Researcher: The target is the VWFC domain of human CCN family member 3: DNCVFDGVIYRSGEKFQPSCKFQCTCRDGQIGCVPRCQLDVLLPEPNCPAPRKVEVPGECCEKWICG

The starting binder is an antibody Fv: VH: QVQLVQSGAEVKKPGASVKVSCKASGYTFTDYVMNWMRQAPGQGLEWMGWIIIEIRATTYADKFQGRVTFTLDTSISTAYMELSRLRSDDTAVYYCARAAVHSPTFTVDKWGQGTLVTVSS VL: DVVMTQSPLSLPVTLGQPASISCRSSQSLVNSNGINALHWYLQKPGQSPQLLIYLASNRFWGVPDRFSGSGSGTDFTLKISRVEAEDVGVYYCMQTVESPYTFGQGTKLEIK

Here is the predicted structure of the unmutated complex.
């Protein structure tokens, strides 16, 4: 079975990247994704006010900042 | 404060479906992945799958493939899990749990309070 | 599927004494960047699980320093240097290297 993602048709077994942050595979009509970003950055602190992601120039993977 | 608040307990008959909601607050909903787990009474934890909220991509554990669907309503920061064709061995507490998209290994750091779904004749 | 095996499954401990919980995986939990995708959770009675240790050895925010994690590859250990009454509950290891993500069977820690 094919997969449809964001208007594009993928064959079973086909891999695609909906963004640089994810690698996805179509398997018999189902889409499975794994994250590609390997962070050296620890989890955001629980008391981080308004946590958000910001781009790092020249890099795919974003970093967390607190408000 | 980060919160994941789930819908209330449900009692269902075999063959029915259940839809559990999980409302997020205190963080940017689309920056995270939502996992769903369950825990049968007196037993351990079982991963059911996840949805990458930013791209709406789902991964279901093979055991639940064909019976489970994850959906979202981003306007109210809410994730949903629907499990169909319920059986008595689906009786469990169902949890939503978030993980950061940029976590190097998909680390879950916050769980909802759980939703008991009881399936009995 | 990656099978996660915890031991012991039941752990009665005297207050103030150390405790140690083992987690073994059926395959390496090291990702391509050399990071162990193994995490520890505590589920206190009547509560949802809470994160204690992530990536084998990193203590999550707010977790007391009497908790520590170690190990790599297929063998991991959670240690509590001095057990307190609030530590009662079921401890789970979880791998996130390969779908489906899987948990150990749980270790029930009780005060004897």
């Amino acid at each position: 079975d094919n997969c449809v993602f964001d208007g594009v048709i993928y064959r079973s077994g086909e891999k695609f990247q909906p963004s640089c942050k994810f690698q996805c595979t179509c398997r018999d009509g189902q889409i499975g994704c794994v994250p590609r970003c390997q962070l050296d950055v620890l989890l955001p602190e629980p008391n981080c006010p308004a946590p958000r992601k910001v781009e790092v120039p020249g890099e795919c993977c974003e970093k967390w900042i607190c408000g | 404060q980060v919160q994941l608040v789930q819908s209330g307990a449900e009692v269902k008959k075999p063959g029915a479906s259940v839809k559990v909601s999980c409302k997020a607050s205190g963080y940017t909903f689309t920056d995270y992945v939502m996992n769903w787990m369950r825990q049968a009474p007196g037993q351990g934890l079982e991963w059911m799958g996840w949805i990458i909220i930013e791209i709406r991509a789902t991964t279901y554990a093979d055991k639940f493939q064909g019976r489970v669907t994850f959906t979202l309503d981003t306007s109210i920061s809410t994730a949903y899990m629907e499990l169909s064709r319920l059986r008595s061995d689906d009786t469990a507490v169902y949890y939503c749990a978030r993980a950061a998209v940029h976590s190097p290994t998909f680390t879950v750091d916050k769980w909802g309070q759980g939703t008991l779904v009881t399936v009995s004749s | 599927d990656v099978v996660m095996t915890q031991s012991p499954l039941s752990l009665p401990v005297t207050l103030g004494q150390p405790a140690s919980i083992s987690c073994r995986s059926s395959q390496s939990l090291v990702n391509s960047n050399g990071i162990n995708a193994l995490h520890w959770y505590l589920q206190k009675p009547g509560q949802s699980p809470q994160l204690l240790i992530y990536l084998a050895s990193n203590r999550f925010w707010g977790v007391p320093d009497r908790f520590s994690g170690s190990g790599s590859g297929t063998d991991f250990t959670l240690k509590i240097s001095r057990v307190e009454a609030e530590d009662v509950g079921v401890y789970y290891c979880m791998q996130t290297v390969e779908s489906p993500y899987t948990f150990g069977q749980g270790t029930k820690l009780e005060i004897k």

How does it sit?

Modeller: All structures and binding effects here are predictions from computer-built interfaces, not measurements. Numbering is sequential along each chain. Binder residues are marked heavy or light, and the rest are the target's.

Heavy Trp50, Ile52, Ile55 and Val101 cover a hydrophobic patch of target Pro18, Phe22 and Cys33. Heavy Asp31 and Glu54 form salt bridges with Lys53 and Lys21, respectively. Light Tyr54 rests on Leu42, and light Trp61 on Glu45 and Pro46. This is our initial template, meaning the best design so far, against which each mutant is compared.

Researcher: What does heavy V101W/P104V do?

Modeller: It ranks about level, so the template stays. In a shifted pose, heavy Trp101 trades Phe22 for Pro35 and a backbone hydrogen bond with Val41, while heavy Val104 only grazes Pro35. Light Tyr54 leaves Leu42, so gains and losses may cancel.

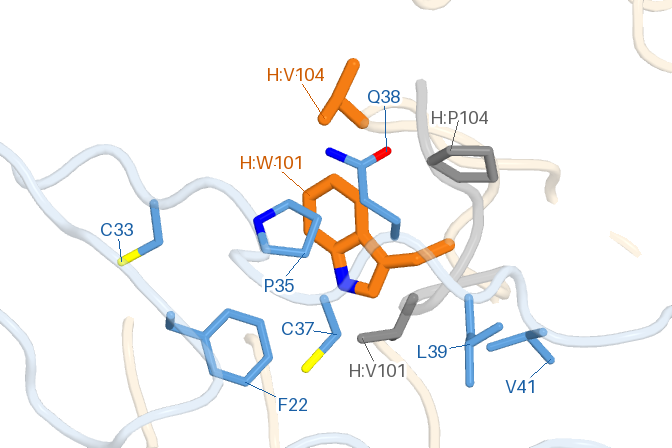
Heavy V101W/P104V near target Phe22, Pro35 and Val41, with old side chains gray, new ones orange and target residues blue. These views use one predicted model apiece and draw its polar contacts as dashes; a bond that most other predictions lack is treated as absent in the text.

Researcher: And heavy P104L with light F60Y?

Modeller: That ranks higher and becomes the template. Neither position had a steady contact, but heavy Leu104 now lies against Arg36 and Gln38, and light Tyr60 against Pro44. Either substitution could contribute by burying more surface.

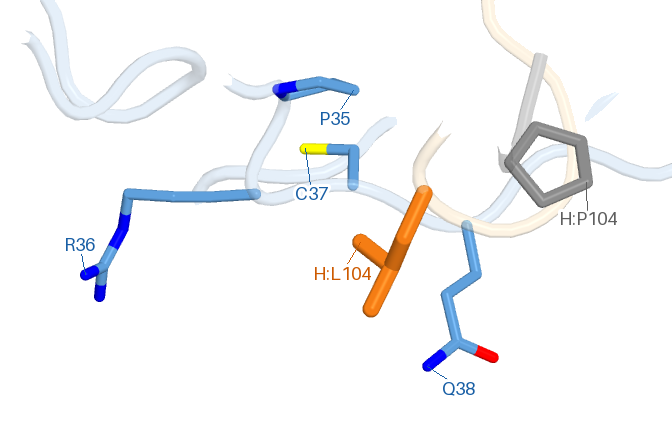
Heavy P104L near target Arg36 and Gln38, with the old binder laid onto the new pose.

Researcher: What about heavy H102Q/L104P?

Modeller: It scores below the template. Heavy Gln102 exchanges histidine's hydrogen bond to Asp40 for bonds to Glu62, but proline gives up leucine's packing. The pose shifts and the Lys21 salt bridge breaks, losses that may outweigh the new bonds.

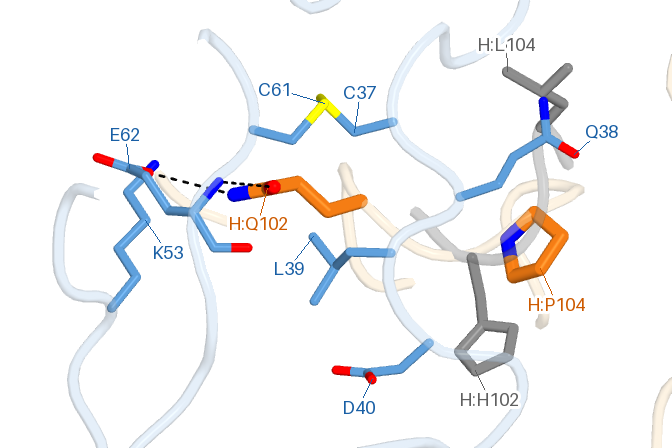
Heavy H102Q/L104P near target Gln38, Asp40 and Glu62, with the old binder overlaid on the new pose.

Researcher: How does heavy T58I/A100V fare?

Modeller: It ranks about the same and is not kept. Heavy position 58 skims Ile31 either way. The larger heavy Val100 reaches Leu43, but packing on Cys33 and Gln38 is lost elsewhere.

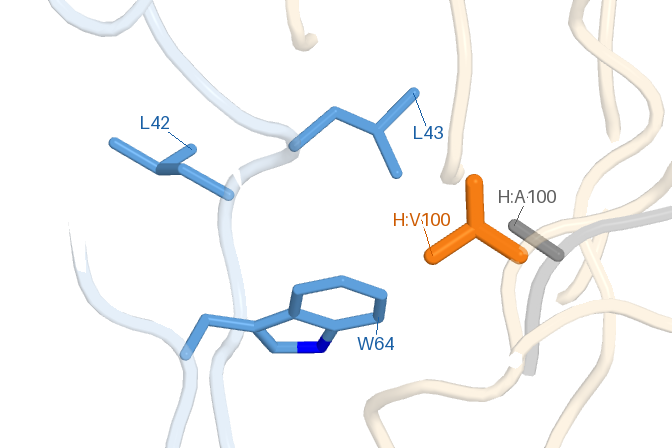
Heavy A100V beside target Leu42, Leu43 and Trp64.

Researcher: And heavy A100D/H102Q/L104P/T105V?

Modeller: This set is expected to help and becomes the template. The pose shifts, and heavy Asp100 forms a salt bridge with Lys53, where alanine merely brushed Leu42. Heavy Gln102 hydrogen-bonds to Glu62's backbone and side chain, heavy Pro104 meets Gln38, and heavy Val105 remains peripheral.

Heavy H102Q/L104P alone ranks lower, so the added pair makes the difference, probably through the new charge pairing.

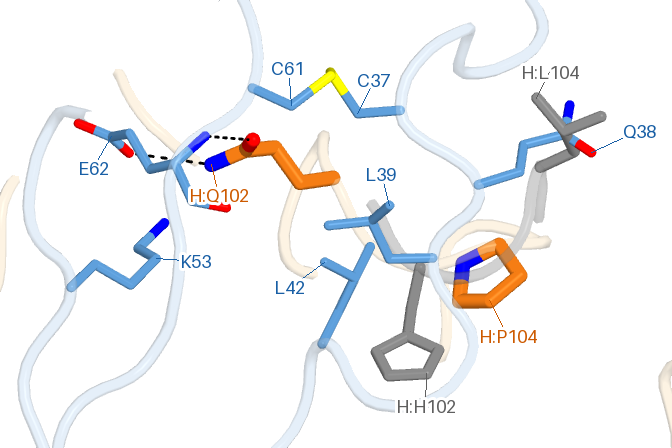
Heavy H102Q/L104P near target Gln38, Lys53 and Glu62, with the old binder superimposed on the new pose.

Researcher: What of heavy S103I with light L55R?

Modeller: The ranking hardly moves, and the template stands. Heavy Ile103 gains nonpolar contact with Leu39 and Val41, and light Arg55 pairs with Asp40. Packing lost elsewhere on Phe22, Leu43 and Pro46 may offset that.

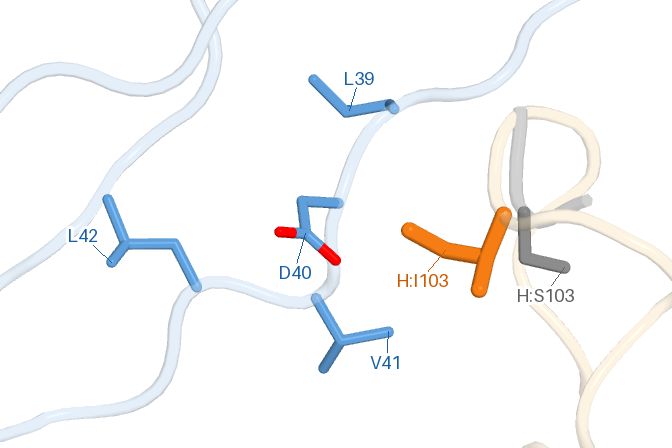
Heavy S103I beside target Leu39, Asp40 and Val41.

Researcher: Heavy V101T/S103T?

Modeller: It probably ranks lower. Heavy Thr101 still meets Phe22, and heavy Thr103 reaches Leu43, but heavy Asp31 loses its salt bridge and heavy Gln102 its bond to Glu62's side chain. A hydroxyl may also suit the aromatic patch less than valine's methyl does.

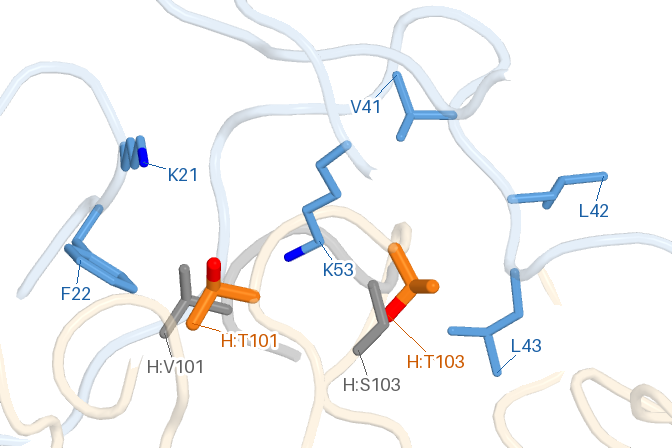
Heavy V101T/S103T near target Phe22 and Leu43.

Researcher: What happens with heavy Q102M and light N33Q?

Modeller: The mutant scores far below the template, with no reliable placement on the target. Methionine's side chain cannot replace the hydrogen bonds from heavy Gln102 to Glu62, and lengthening light Asn33 may disturb its bond to Gln38. Either could be responsible.

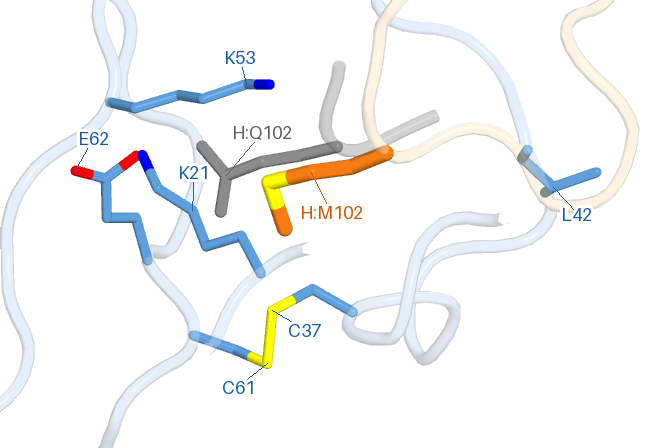
Heavy Q102M near target Cys37, Cys61 and Glu62.

Researcher: And heavy I55K with light N33Q?

Modeller: That ranks far lower too, and its pose is uncertain. Heavy Ile55 sits among Phe5, Pro18 and Phe22, where burying a charge is plausibly costly. Both this mutant and the previous one carry light N33Q, however, so lysine cannot be singled out.

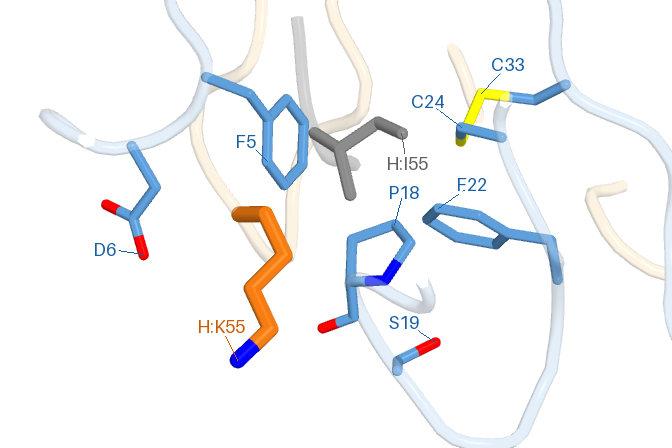
Heavy I55K near target Phe5, Pro18 and Phe22.

Researcher: How about heavy V101I/S103L?

Modeller: It is expected to hurt badly. In the template, heavy Val101 touches Phe22 and heavy Ser103 scarcely reaches Pro35. Larger side chains might crowd the loop, but there is no dependable pose whose contacts could explain the drop.

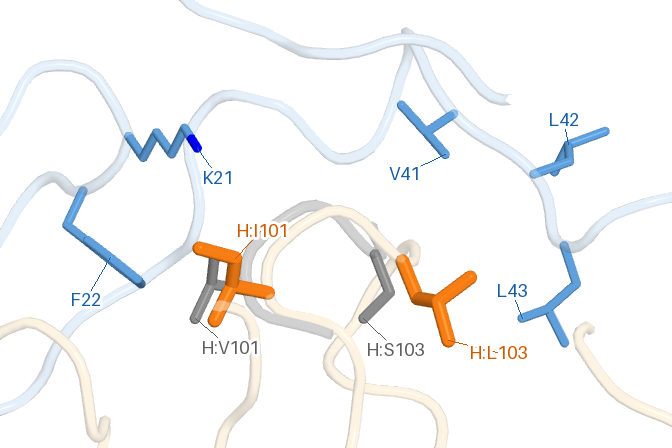
Heavy V101I/S103L near target Phe22, Val41 and Leu42.

Researcher: What about heavy Y32L/Q102F with light N31Y/N33V?

Modeller: It scores far below the template and finds no convincing fit. Heavy Tyr32 and light Asn31 had little contact to lose. The other substitutions remove the amides that bond to Glu62 and Gln38, which seems the likelier cause.

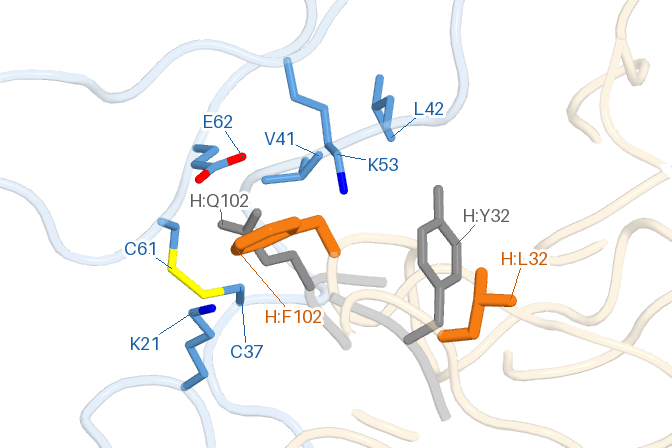
Heavy Y32L/Q102F near target Cys37, Lys53 and Glu62.

Researcher: Heavy A57V with light S99L?

Modeller: This ranks higher, and both substitutions enter the template. Heavy Val57 keeps alanine's contact with Ile31 and adds Phe5, extending the hydrophobic cover. Light position 99 has no steady contact before or after, so valine is the likelier contributor, though it is not tested alone.

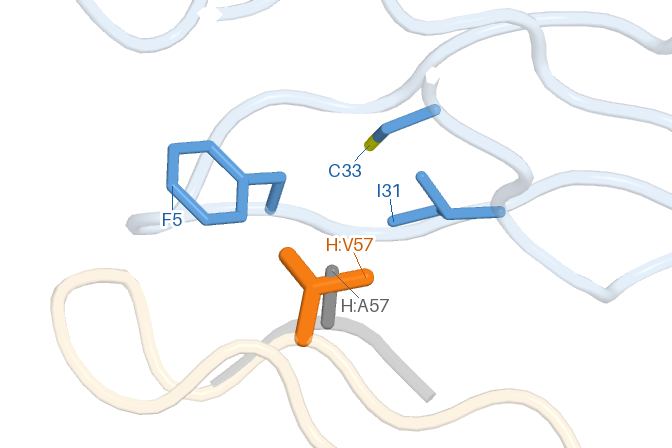
Heavy A57V beside target Phe5, Ile31 and Cys33.

Researcher: And heavy V101F with light Y54F?

Modeller: The pair ranks far lower. Heavy Phe101 spans Lys21 and Phe22, while light Phe54, lacking the hydroxyl, loses the bond to Leu42's backbone and moves to Pro51. Heavy Asp31 also loses its salt bridge, and heavy Gln102 its bond to Glu62's backbone. Bulk at heavy position 101 may be what shifts the pose.

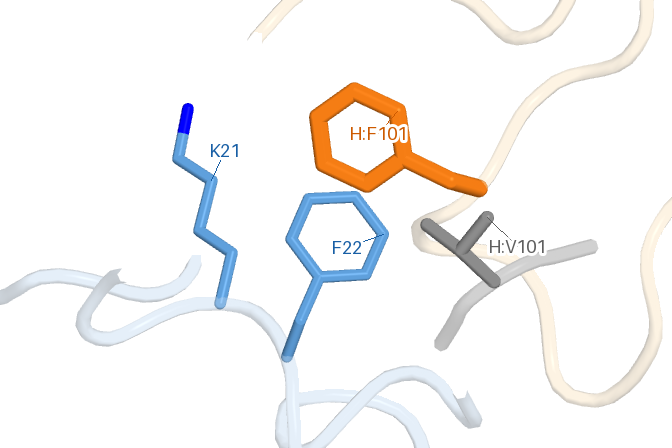
Heavy V101F beside target Lys21 and Phe22.

Researcher: What does heavy P104Y with light Y54W give?

Modeller: It is expected to hurt. Heavy Tyr104 lies against Gln38 and Asp40, where proline made only glancing contacts. Light Trp54 covers Val41 and Leu42 but lacks tyrosine's hydrogen bond. Heavy Asp31's salt bridge and light-chain packing on Leu43 and Pro46 also go, perhaps the price of fitting larger rings.

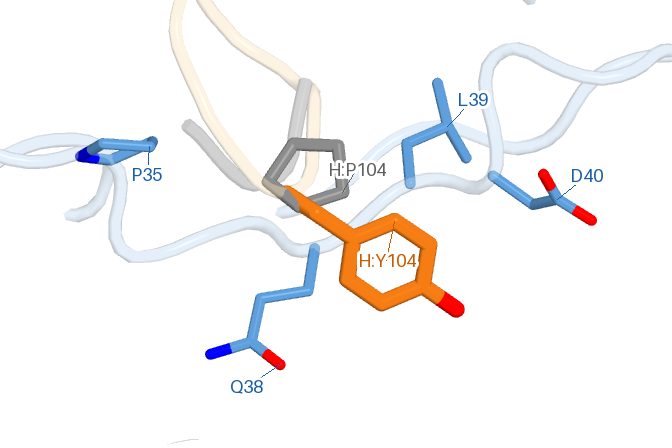
Heavy P104Y near target Gln38 and Asp40.

Researcher: And light Y54F/W61H?

Modeller: It scores about even, leaving the template unchanged. Light Phe54 loses its hydrogen bond but contacts Leu42 and Leu43. Light His61 bonds to the backbone of Glu45 and Pro46, where tryptophan only packed, possibly compensating. Light Y54F is thus tolerated here, which casts more suspicion on heavy V101F earlier.

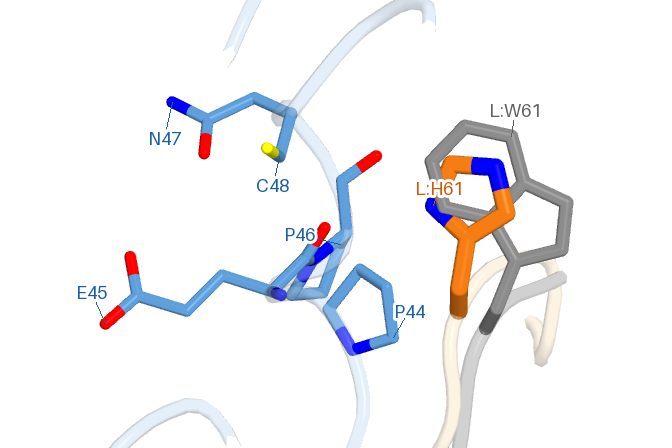
Light W61H beside target Glu45 and Pro46.

Researcher: How does heavy I55V/V57W/R98W/V105M do?

Modeller: It ranks lower. Heavy Val55 stays on the hydrophobic patch, heavy Met105 bonds through its backbone to Gln38, and heavy Trp98 makes no steady contact. Heavy Trp57 leaves Phe5 for Gly32 and Cys33 and bonds to Ile31's backbone. The pose shifts, perhaps to accommodate that ring, costing heavy Thr59 its bond to Ile31 and heavy Gln102 one to Glu62.

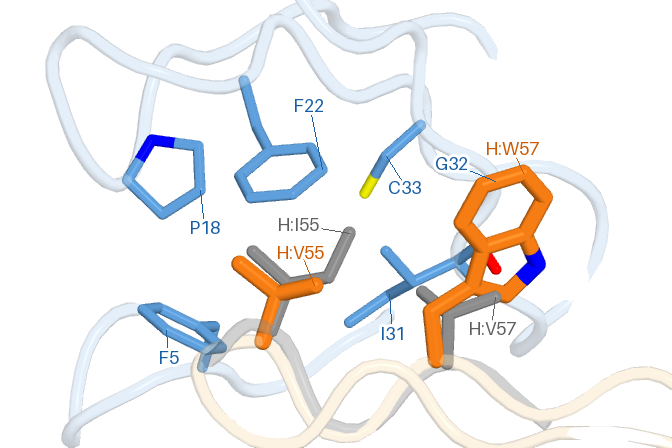
Heavy I55V/V57W near target Phe5, Ile31 and Cys33, with the old binder laid onto the new pose.

Researcher: What about heavy I52W/Q102H/S103M with light R59W?

Modeller: It is expected to hurt greatly, and no trustworthy pose emerges. Heavy Ile52 was seated on Phe22 and Cys33, heavy Gln102 on Glu62 and heavy Ser103 on Leu42, while light Arg59 was marginal. Crowding or lost hydrogen bonds could explain it.

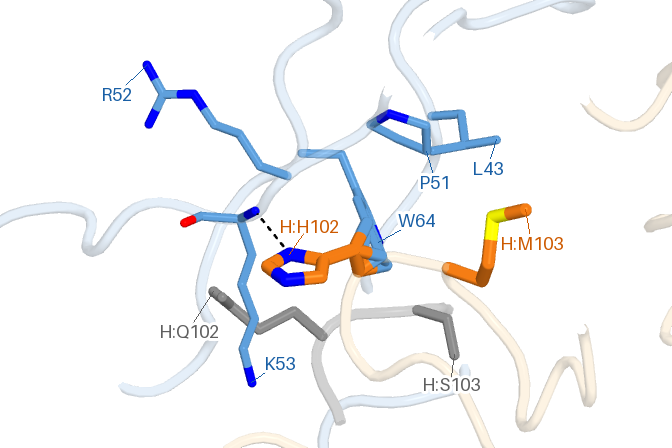
Heavy Q102H/S103M near target Leu43, Lys53 and Trp64, with the old binder overlaid on the new pose.

Researcher: And heavy I55Y/T59Q with light W61I/L99N?

Modeller: That scores far below the template, with its placement unresolved. It alters heavy Ile55 on the hydrophobic patch, heavy Thr59 at Ile31's backbone and light Trp61 on Glu45 and Pro46. Any of these could matter, while light Leu99 had no steady contact to lose.

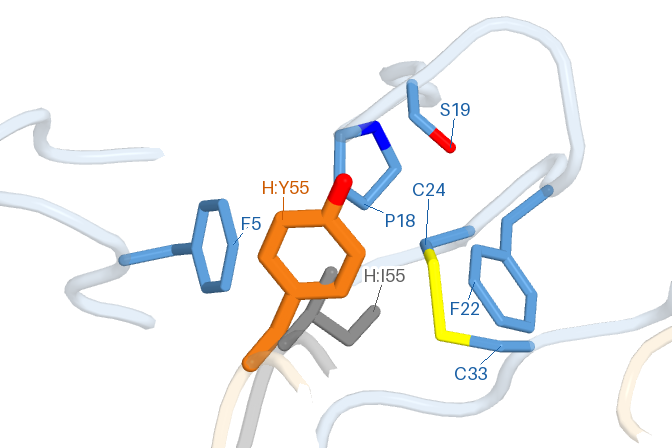
Heavy I55Y near target Phe5, Pro18 and Phe22.

Researcher: Which design is best overall?

Modeller: The one carrying heavy A57V/A100D/H102Q/T105V and light F60Y/S99L, with heavy position 104 back at proline: VH: QVQLVQSGAEVKKPGASVKVSCKASGYTFTDYVMNWMRQAPGQGLEWMGWIIIEIRVTTYADKFQGRVTFTLDTSISTAYMELSRLRSDDTAVYYCARADVQSPVFTVDKWGQGTLVTVSS VL: DVVMTQSPLSLPVTLGQPASISCRSSQSLVNSNGINALHWYLQKPGQSPQLLIYLASNRYWGVPDRFSGSGSGTDFTLKISRVEAEDVGVYYCMQTVELPYTFGQGTKLEIK

It ranks far higher than the start, and its predicted interface is moderately confident.

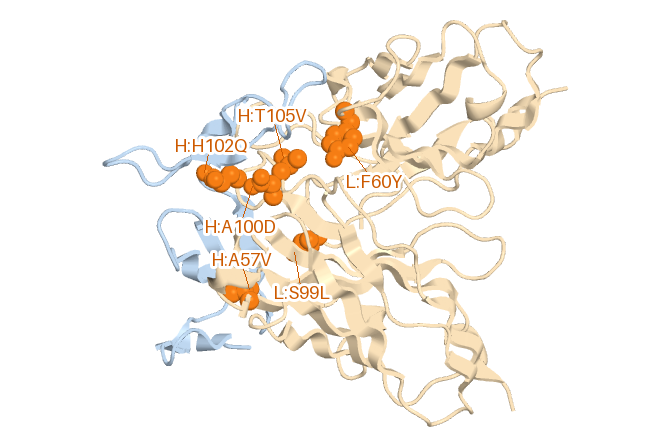
The final complex, with the target pale blue, the binder pale orange and side chains that differ from the start as orange spheres.

Researcher: What does this target want from a binder?

Modeller: The predictions favor modest aliphatic side chains on the patch around Phe5, Phe22 and Ile31, supplied by heavy Ile52, Ile55, Val57 and Val101, with heavy Phe106 alongside. They also favor matched polar partners: acidic heavy Asp31 and Asp100 for Lys53, the heavy Gln102 amide for Glu62, and light Asn33 for Gln38. Aromatic light Tyr54, Tyr60 and Trp61 line the loop from Leu42 to Pro46, where light Y54F/W61H is also tolerated.

They disfavor mutants that put large rings or charge at heavy positions 52, 55 and 57, or replace those two amides. Enlarging heavy Val101 brings no predicted gain and can accompany a steep fall. These preferences are inferred from combined substitutions, but added contacts repeatedly fail to raise the ranking when established ones are lost.